Student: How can a nanobody grip a site where greasy side chains lie among charged ones and a strand offers bare backbone for hydrogen bonding? The target is a DUF3887 domain-containing protein from Gammaproteobacteria.

Target sequence: MNGNNDHRADYFGCYGQTTEDALGQLLWVVEQALMAHESGDYQALRAVITDSLAGKITPAGFQRAHETLAPELGRQVSKRLLGALNRGGNPRLLFVARYEGAQDDILISVTFSNHTYPPLIDELWIE

Starting nanobody: EVQLVESGGGLVQPGGSLRLSCAASGFTLSSYKMSWVRQAPGKGLEWIGRIYTDGSTKYNPSLKSLVTISRDNSKNTLYLQMNSLRAEDTATYYCARFKGRYMPGSDDAYDYWGQGTTVTVSS

Predicted structure:
């Protein structure tokens, strides 16, 4: 972790000159990953995640999650960006989302590798 | 040590009812979201429903008229009531503890599972 940086330094440099420019590239990737989870399309997910993350989300595990966790969560109703964070030079986006099957507001946390082009997701969490 | 132990399975006739239990130890059941999941022979997993920490419930829409999830905090035990059972409800039934977050597309959202209890519906 690269410690605190209060001056809004552009740590998204390979994706744009400002956080706003970088978000234009990154949001498409997030949407593809979330749509892949909802639809059960492993290849669509695999296309936007790093090899490291793919080691944790195998085809078999993905199918089991689609059969249990995706129906439990249901369809996404809405999603709103809360902010972007510098996590050791990796861009991390936080969203609040609502889903048909969840009573709670859902936090989605997406961390990108800072060394890939096109951008790839290195961590993805639903809470 | 956290454990979940399901019980109450067995042979039941079509149209019958059955209540399954999930005895929890090593943690306070009401502090966690809990789910029931089943797996019919030769099939994938099917989510049945979840009970939240405040006691409210959510069900798989295809099953919600047939099942009720409840909890007895004094016994640290989760229940699944099933009614109007049919042959297609033959499965192994599991309770599982939700760990509070997961990776989409990963099955690691549940950190503890019971061993399962088998329900067979046949005449």
């Amino acid at each position: 972790m690269n410690g605190n940086n209060d001056h809004r330094a552009d740590y998204f440099g390979c994706y744009g000159q400002t956080t706003e420019d970088a978000l234009g590239q990154l949001l498409w990737v997030v949407e593809q990953a979330l749509m892949a989870h909802e639809s059960g399309d492993y290849q669509a997910l695999r296309a936007v995640i790093t090899d490291s993350l793919a080691g944790k989300i195998t085809p078999a595990g993905f199918q089991r999650a689609h059969e249990t966790l995706a129906p439990e969560l249901g369809r996404q109703v809405s999603k709103r960006l809360l902010g972007a964070l510098n996590r050791g030079g990796n861009p991390r986006l936080l969203f609040v989302a609502r889903y048909e099957g969840a009573q709670d507001d859902i936090l989605i946390s997406v961390t990108f590798s800072n060394h890939t082009y096109p951008p790839l997701i290195d961590e993805l969490w639903i809470e | 040590e956290v454990q979940l132990v399901e019980s109450g399975g067995g042979l039941v006739q079509p149209g019958g009812s059955l209540r399954l239990s999930c005895a929890a130890s090593g943690f306070t059941l009401s502090s966690y979201k809990m789910s029931w999941v089943r797996q019919a022979p030769g099939k994938g997993l099917e989510w049945i429903g979840r009970i939240y920490t405040d006691g409210s419930t959510k069900y798989n829409p295809s099953l919600k008229s047939l099942v009720t999830i409840s909890r007895d905090n004094s016994k640290n035990t989760l229940y699944l009531q099933m009614n109007s059972l049919r042959a297609e409800d033959t499965a192994t039934y599991y309770c599982a503890r939700f760990k509070g977050r997961y990776m989409p597309g990963s099955d690691d959202a549940y950190d503890y599972w019971g061993q399962g209890t088998t329900v067979t519906v046949s005449s």

Tutor: It has to cover the nonpolar surface while giving polar groups partners to replace water. The structures and binding effects here are computed rather than measured, so they may be mistaken. Numbering is sequential along each chain, not by an antibody scheme.

At the start, the binder's CDR3 lies against target strand residues L124 to E127 and nearby helices. CDR2 reaches the target loop around G101, and the framework covers target T68 and P71.

Student: What does P104N do in the binder's CDR3?

Tutor: Predicted binding is weaker. Proline rests against target H37, L124, W125 and I126, whereas the variant has no reliable placement. A polar amide probably suits this largely nonpolar patch poorly.

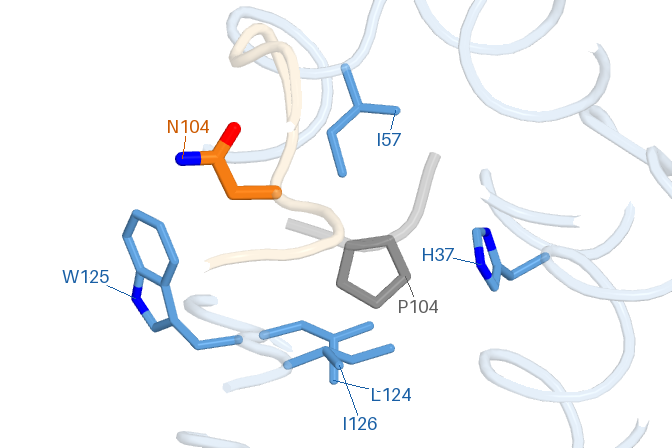
P104N laid onto the parent's pose, with the old side chain gray, the new one orange, and target residues, including H37, L124 and W125, blue. Here and below, any dashes link polar atoms that lie close in one sampled model; the text counts only contacts that most of the models share.

Student: And M103L, next door?

Tutor: It is predicted to destabilize the complex. Methionine touches target K56 and W125. Branched leucine may adapt less easily there, but its pose is too uncertain to tell.

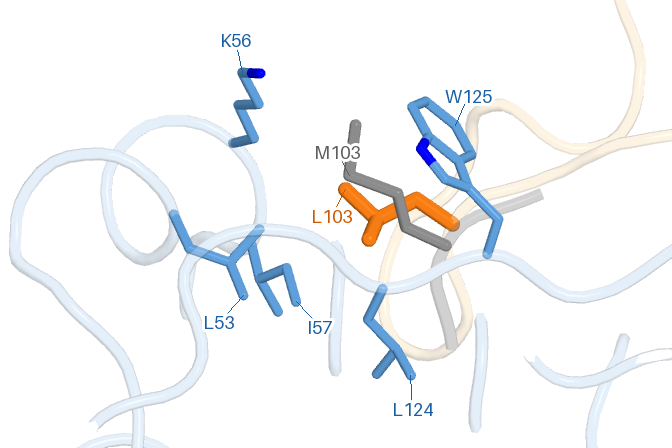
M103L with target L53, K56 and W125.

Student: What about Y102I?

Tutor: Predicted affinity decreases. Tyrosine contacts target L69 and I126 and forms a backbone hydrogen bond with I126. No dependable pose emerges with isoleucine, which perhaps cannot replace the ring's broad surface.

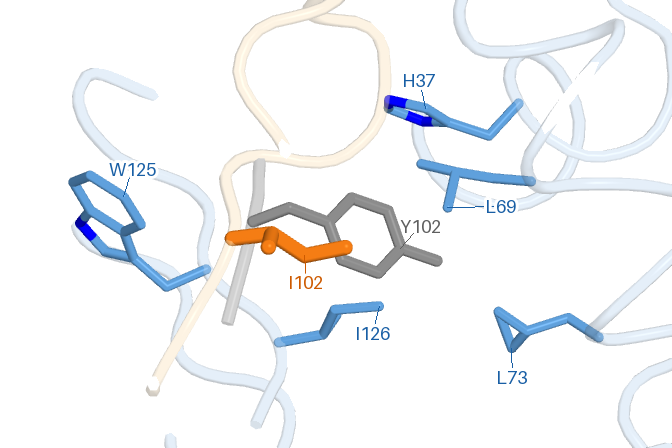
Y102I with target H37, L69 and I126.

Student: How does Y52I fare in CDR2?

Tutor: Predicted affinity increases, and this variant becomes the parent. Isoleucine keeps the contact with target Q103 but loses tyrosine's hydrogen bond to the backbone of target G101. Binder R50 takes up that bond, while binder K33 replaces R50 in a salt bridge with target E72. The benefit may come from this rearrangement.

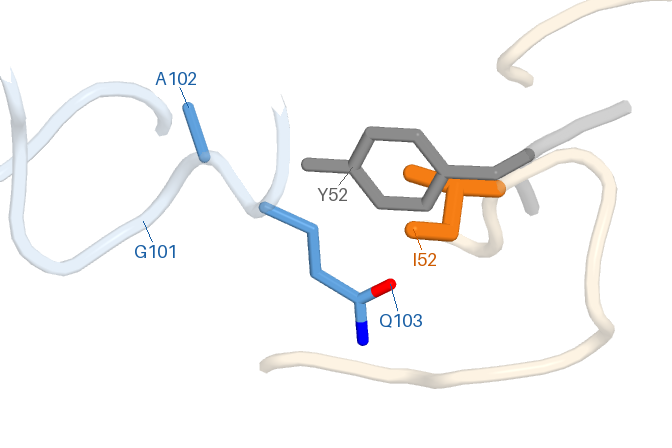
Y52I with target G101, A102 and Q103.

Student: What happens with P104I?

Tutor: It is predicted to stabilize the complex greatly, and is carried forward with Y52I. Isoleucine keeps target H37 and L124, gives up I126, and reaches A33, L34 and L45. Unlike proline, it has a backbone NH, and a backbone hydrogen bond forms with target L124. Asparagine also has that NH, so nonpolar fit probably matters too. Elsewhere, binder R50 regains its salt bridge, and binder K58 bonds to the backbone of target E72 and L73.

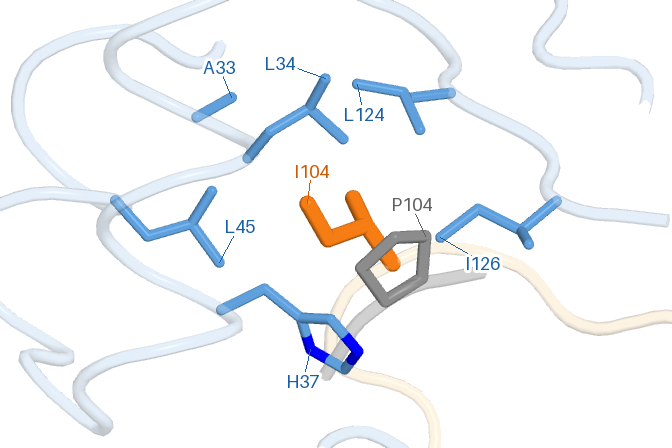
P104I with target A33, L34, H37, L45 and L124.

Student: And its isomer, through I104L?

Tutor: This variant is less likely to bind, by the model. Leucine preserves the backbone bond but trades target A33 and L45 for I126. The pocket seems sensitive to where the side chain branches.

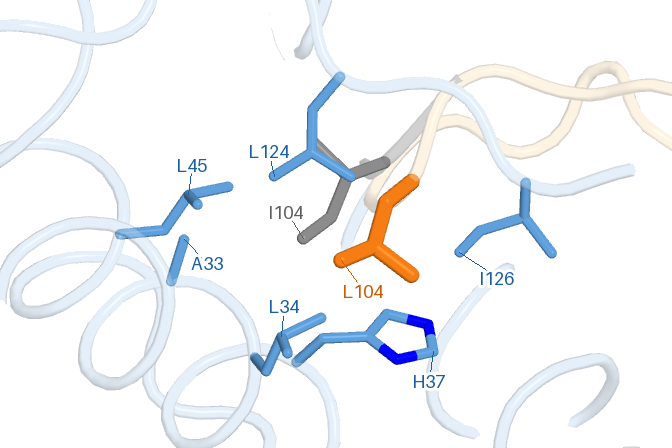
I104L with target A33, L45, L124 and I126.

Student: What does A109T do, farther along CDR3?

Tutor: Predicted binding is much weaker. Both residues touch target L69, but the binder's framework loses contacts with target R64, E67 and T68. Threonine's extra bulk may nudge the binder away from that helix.

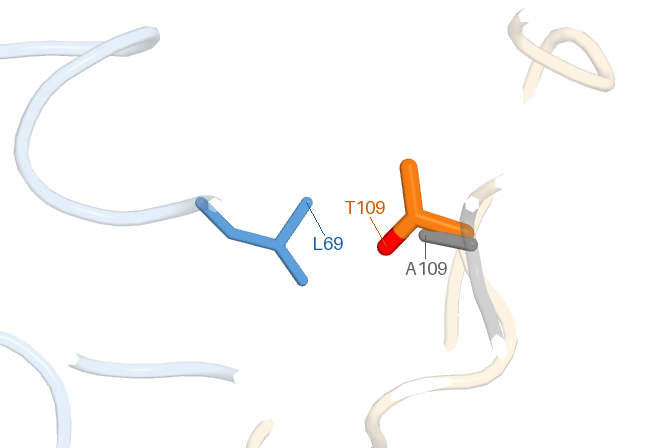
A109T with target L69.

Student: What about Y102I on the current parent?

Tutor: Predicted affinity decreases sharply. Here tyrosine also hydrogen bonds to target H37, which isoleucine's side chain cannot do. Again the variant cannot be placed with confidence, so that explanation is tentative.

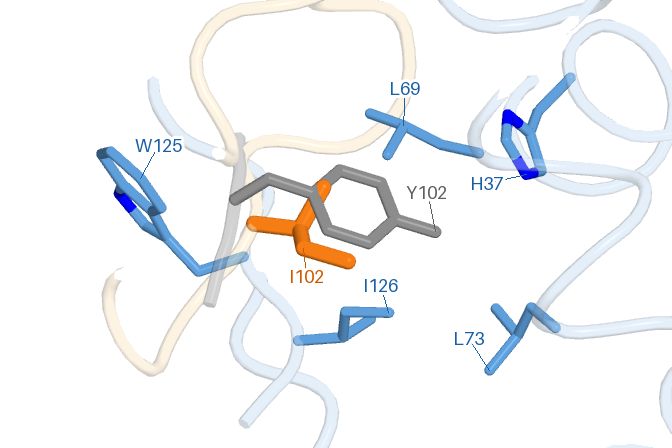
Y102I with target H37, L69, L73 and I126.

Student: And Y102M?

Tutor: It is predicted to destabilize the complex severely. Methionine retains the contacts with target L69 and I126, including the backbone bond, but loses the hydrogen bond to H37. Together, the substitutions suggest that greasiness alone cannot replace tyrosine's ring and hydroxyl.

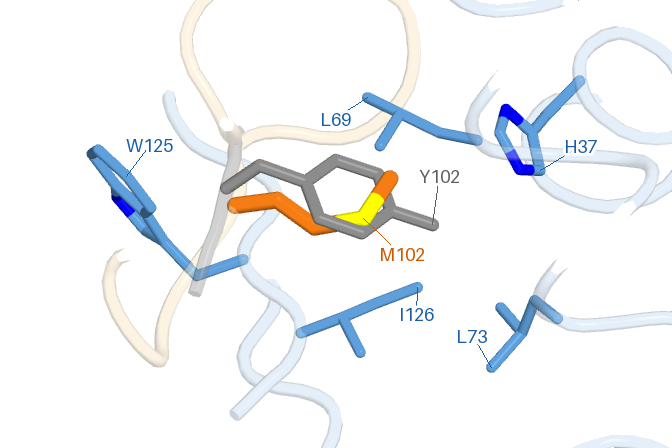
Y102M with target H37, L69 and I126.

Student: How does R101Y compare with the parent?

Tutor: Predicted binding is weaker. Tyrosine still lies against target W125 and E127, but arginine's salt bridge to E127 disappears. A positive charge probably suits this acidic end of the strand.

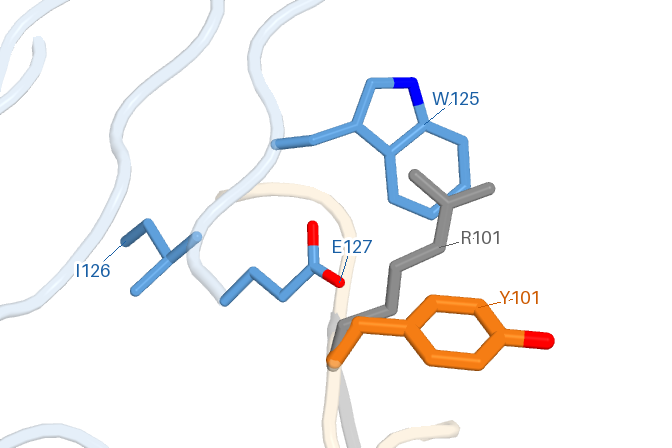
R101Y with target W125, I126 and E127.

Student: What comes of M103Q?

Tutor: Predicted binding is stronger, so this mutation joins the parent. Glutamine keeps methionine's current contacts with target L53 and W125, adds E123, and hydrogen bonds to the backbone of L124. It likely helps by combining a similar flexible reach with a polar tip.

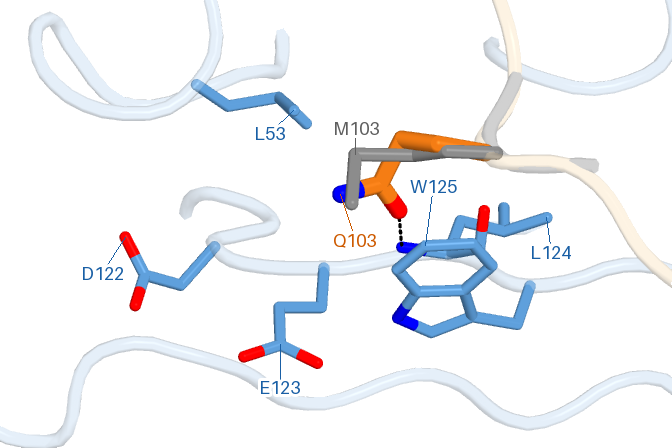
M103Q with target L53, E123, L124 and W125.

Student: What if G105A adds a methyl group to CDR3?

Tutor: By the model, the variant is far less likely to bind. Glycine only grazes its target neighbours, whereas alanine presses against H37 and F62. Binder K58 also loses three backbone partners, target E72, L73 and E100. Even a methyl may crowd this spot and shift the binder.

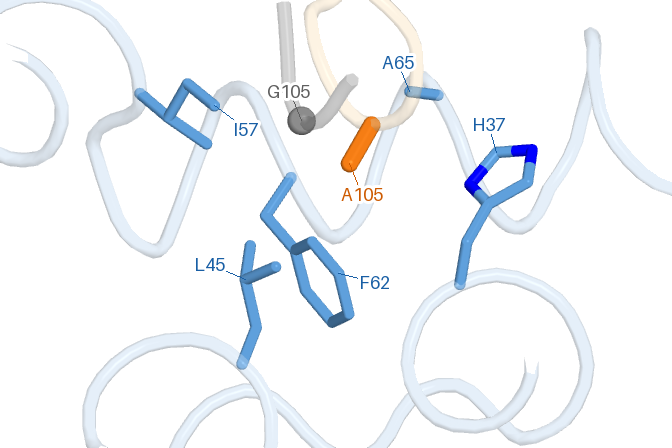
G105A with target H37, F62 and A65.

Student: And Q103V in the binder?

Tutor: Predicted affinity decreases steeply. Valine touches target I57 but gives up L53, E123, W125 and the hydrogen bond to L124. It appears too short, and it lacks a polar tip.

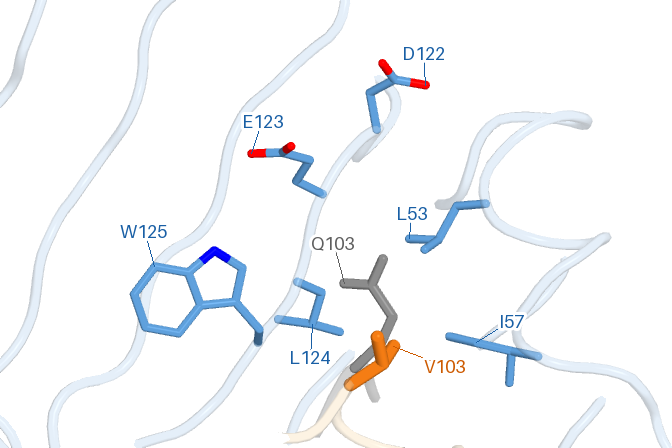
Q103V with target L53, I57, E123 and W125.

Student: What does G105K do?

Tutor: It is predicted to destabilize the complex greatly. Where glycine makes only glancing contact, lysine meets target I57 and brings its charge near target K56. The framework also loses its packing against target T68. Repulsion may compound the crowding suggested by alanine.

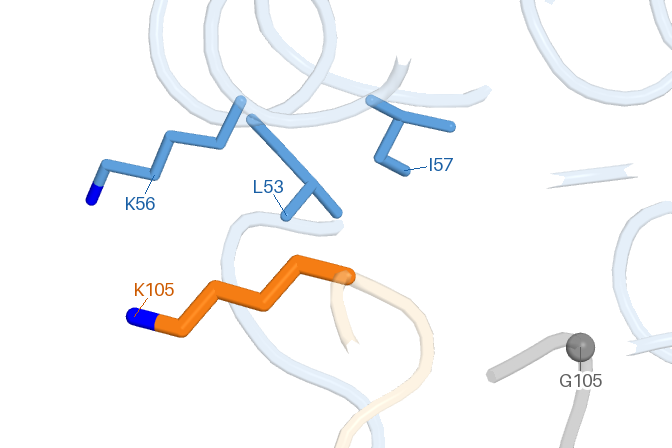
G105K with target L53, K56 and I57, the parent laid onto the variant's pose.

Student: And R101V?

Tutor: Predicted binding is far weaker. Both residues touch target W125 and E127, and this parent's arginine shows no salt bridge, so local contacts do not readily explain the drop. Arginine's reach and charge may still help position the binder, since binder K58 loses backbone bonds and binder Q103 leaves target E123.

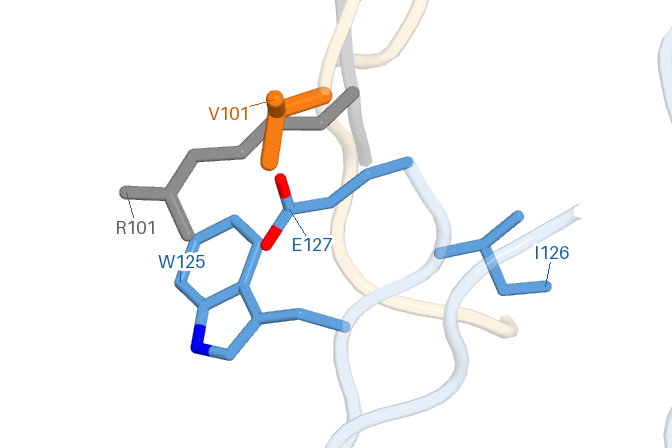
R101V with target W125, I126 and E127.

Student: Which design comes out best overall?

Tutor: The one carrying Y52I, M103Q and P104I, with much stronger predicted binding than the start and a confidently modelled interface.

Final sequence: EVQLVESGGGLVQPGGSLRLSCAASGFTLSSYKMSWVRQAPGKGLEWIGRIITDGSTKYNPSLKSLVTISRDNSKNTLYLQMNSLRAEDTATYYCARFKGRYQIGSDDAYDYWGQGTTVTVSS

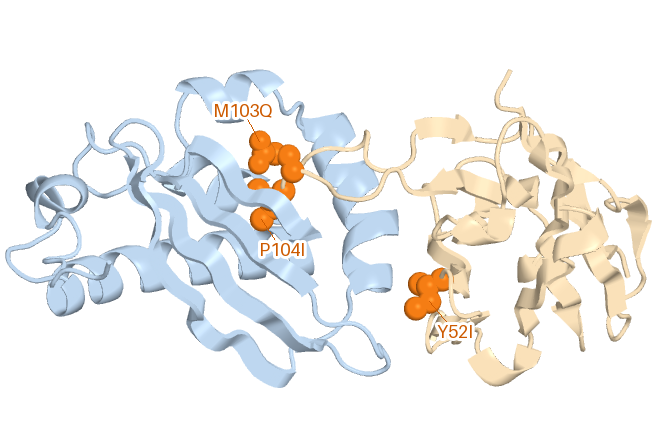
The final complex, with the target pale blue, the binder pale orange, and the side chains changed by Y52I, M103Q and P104I as orange spheres.

Student: So what does this target want from a binder?

Tutor: The predictions favor a CDR3 that pairs with the backbone of target L124 and I126 while filling the nonpolar pocket alongside. In the binder, that means isoleucine at 104 for the pocket, glutamine at 103 for reach and hydrogen bonding, tyrosine at 102 for target H37 and L69, and arginine at 101 beside target E127.

Around that core, binder K33 and R50 pair with target E72, binder D107 pairs with target R64, and the framework covers target T68. Isoleucine is favored over tyrosine at binder position 52, perhaps indirectly.

The predictions argue against enlarging binder G105 or A109, placing positive charge near target K56, or swapping the binder's residues at 101 to 103 for branched, purely nonpolar ones.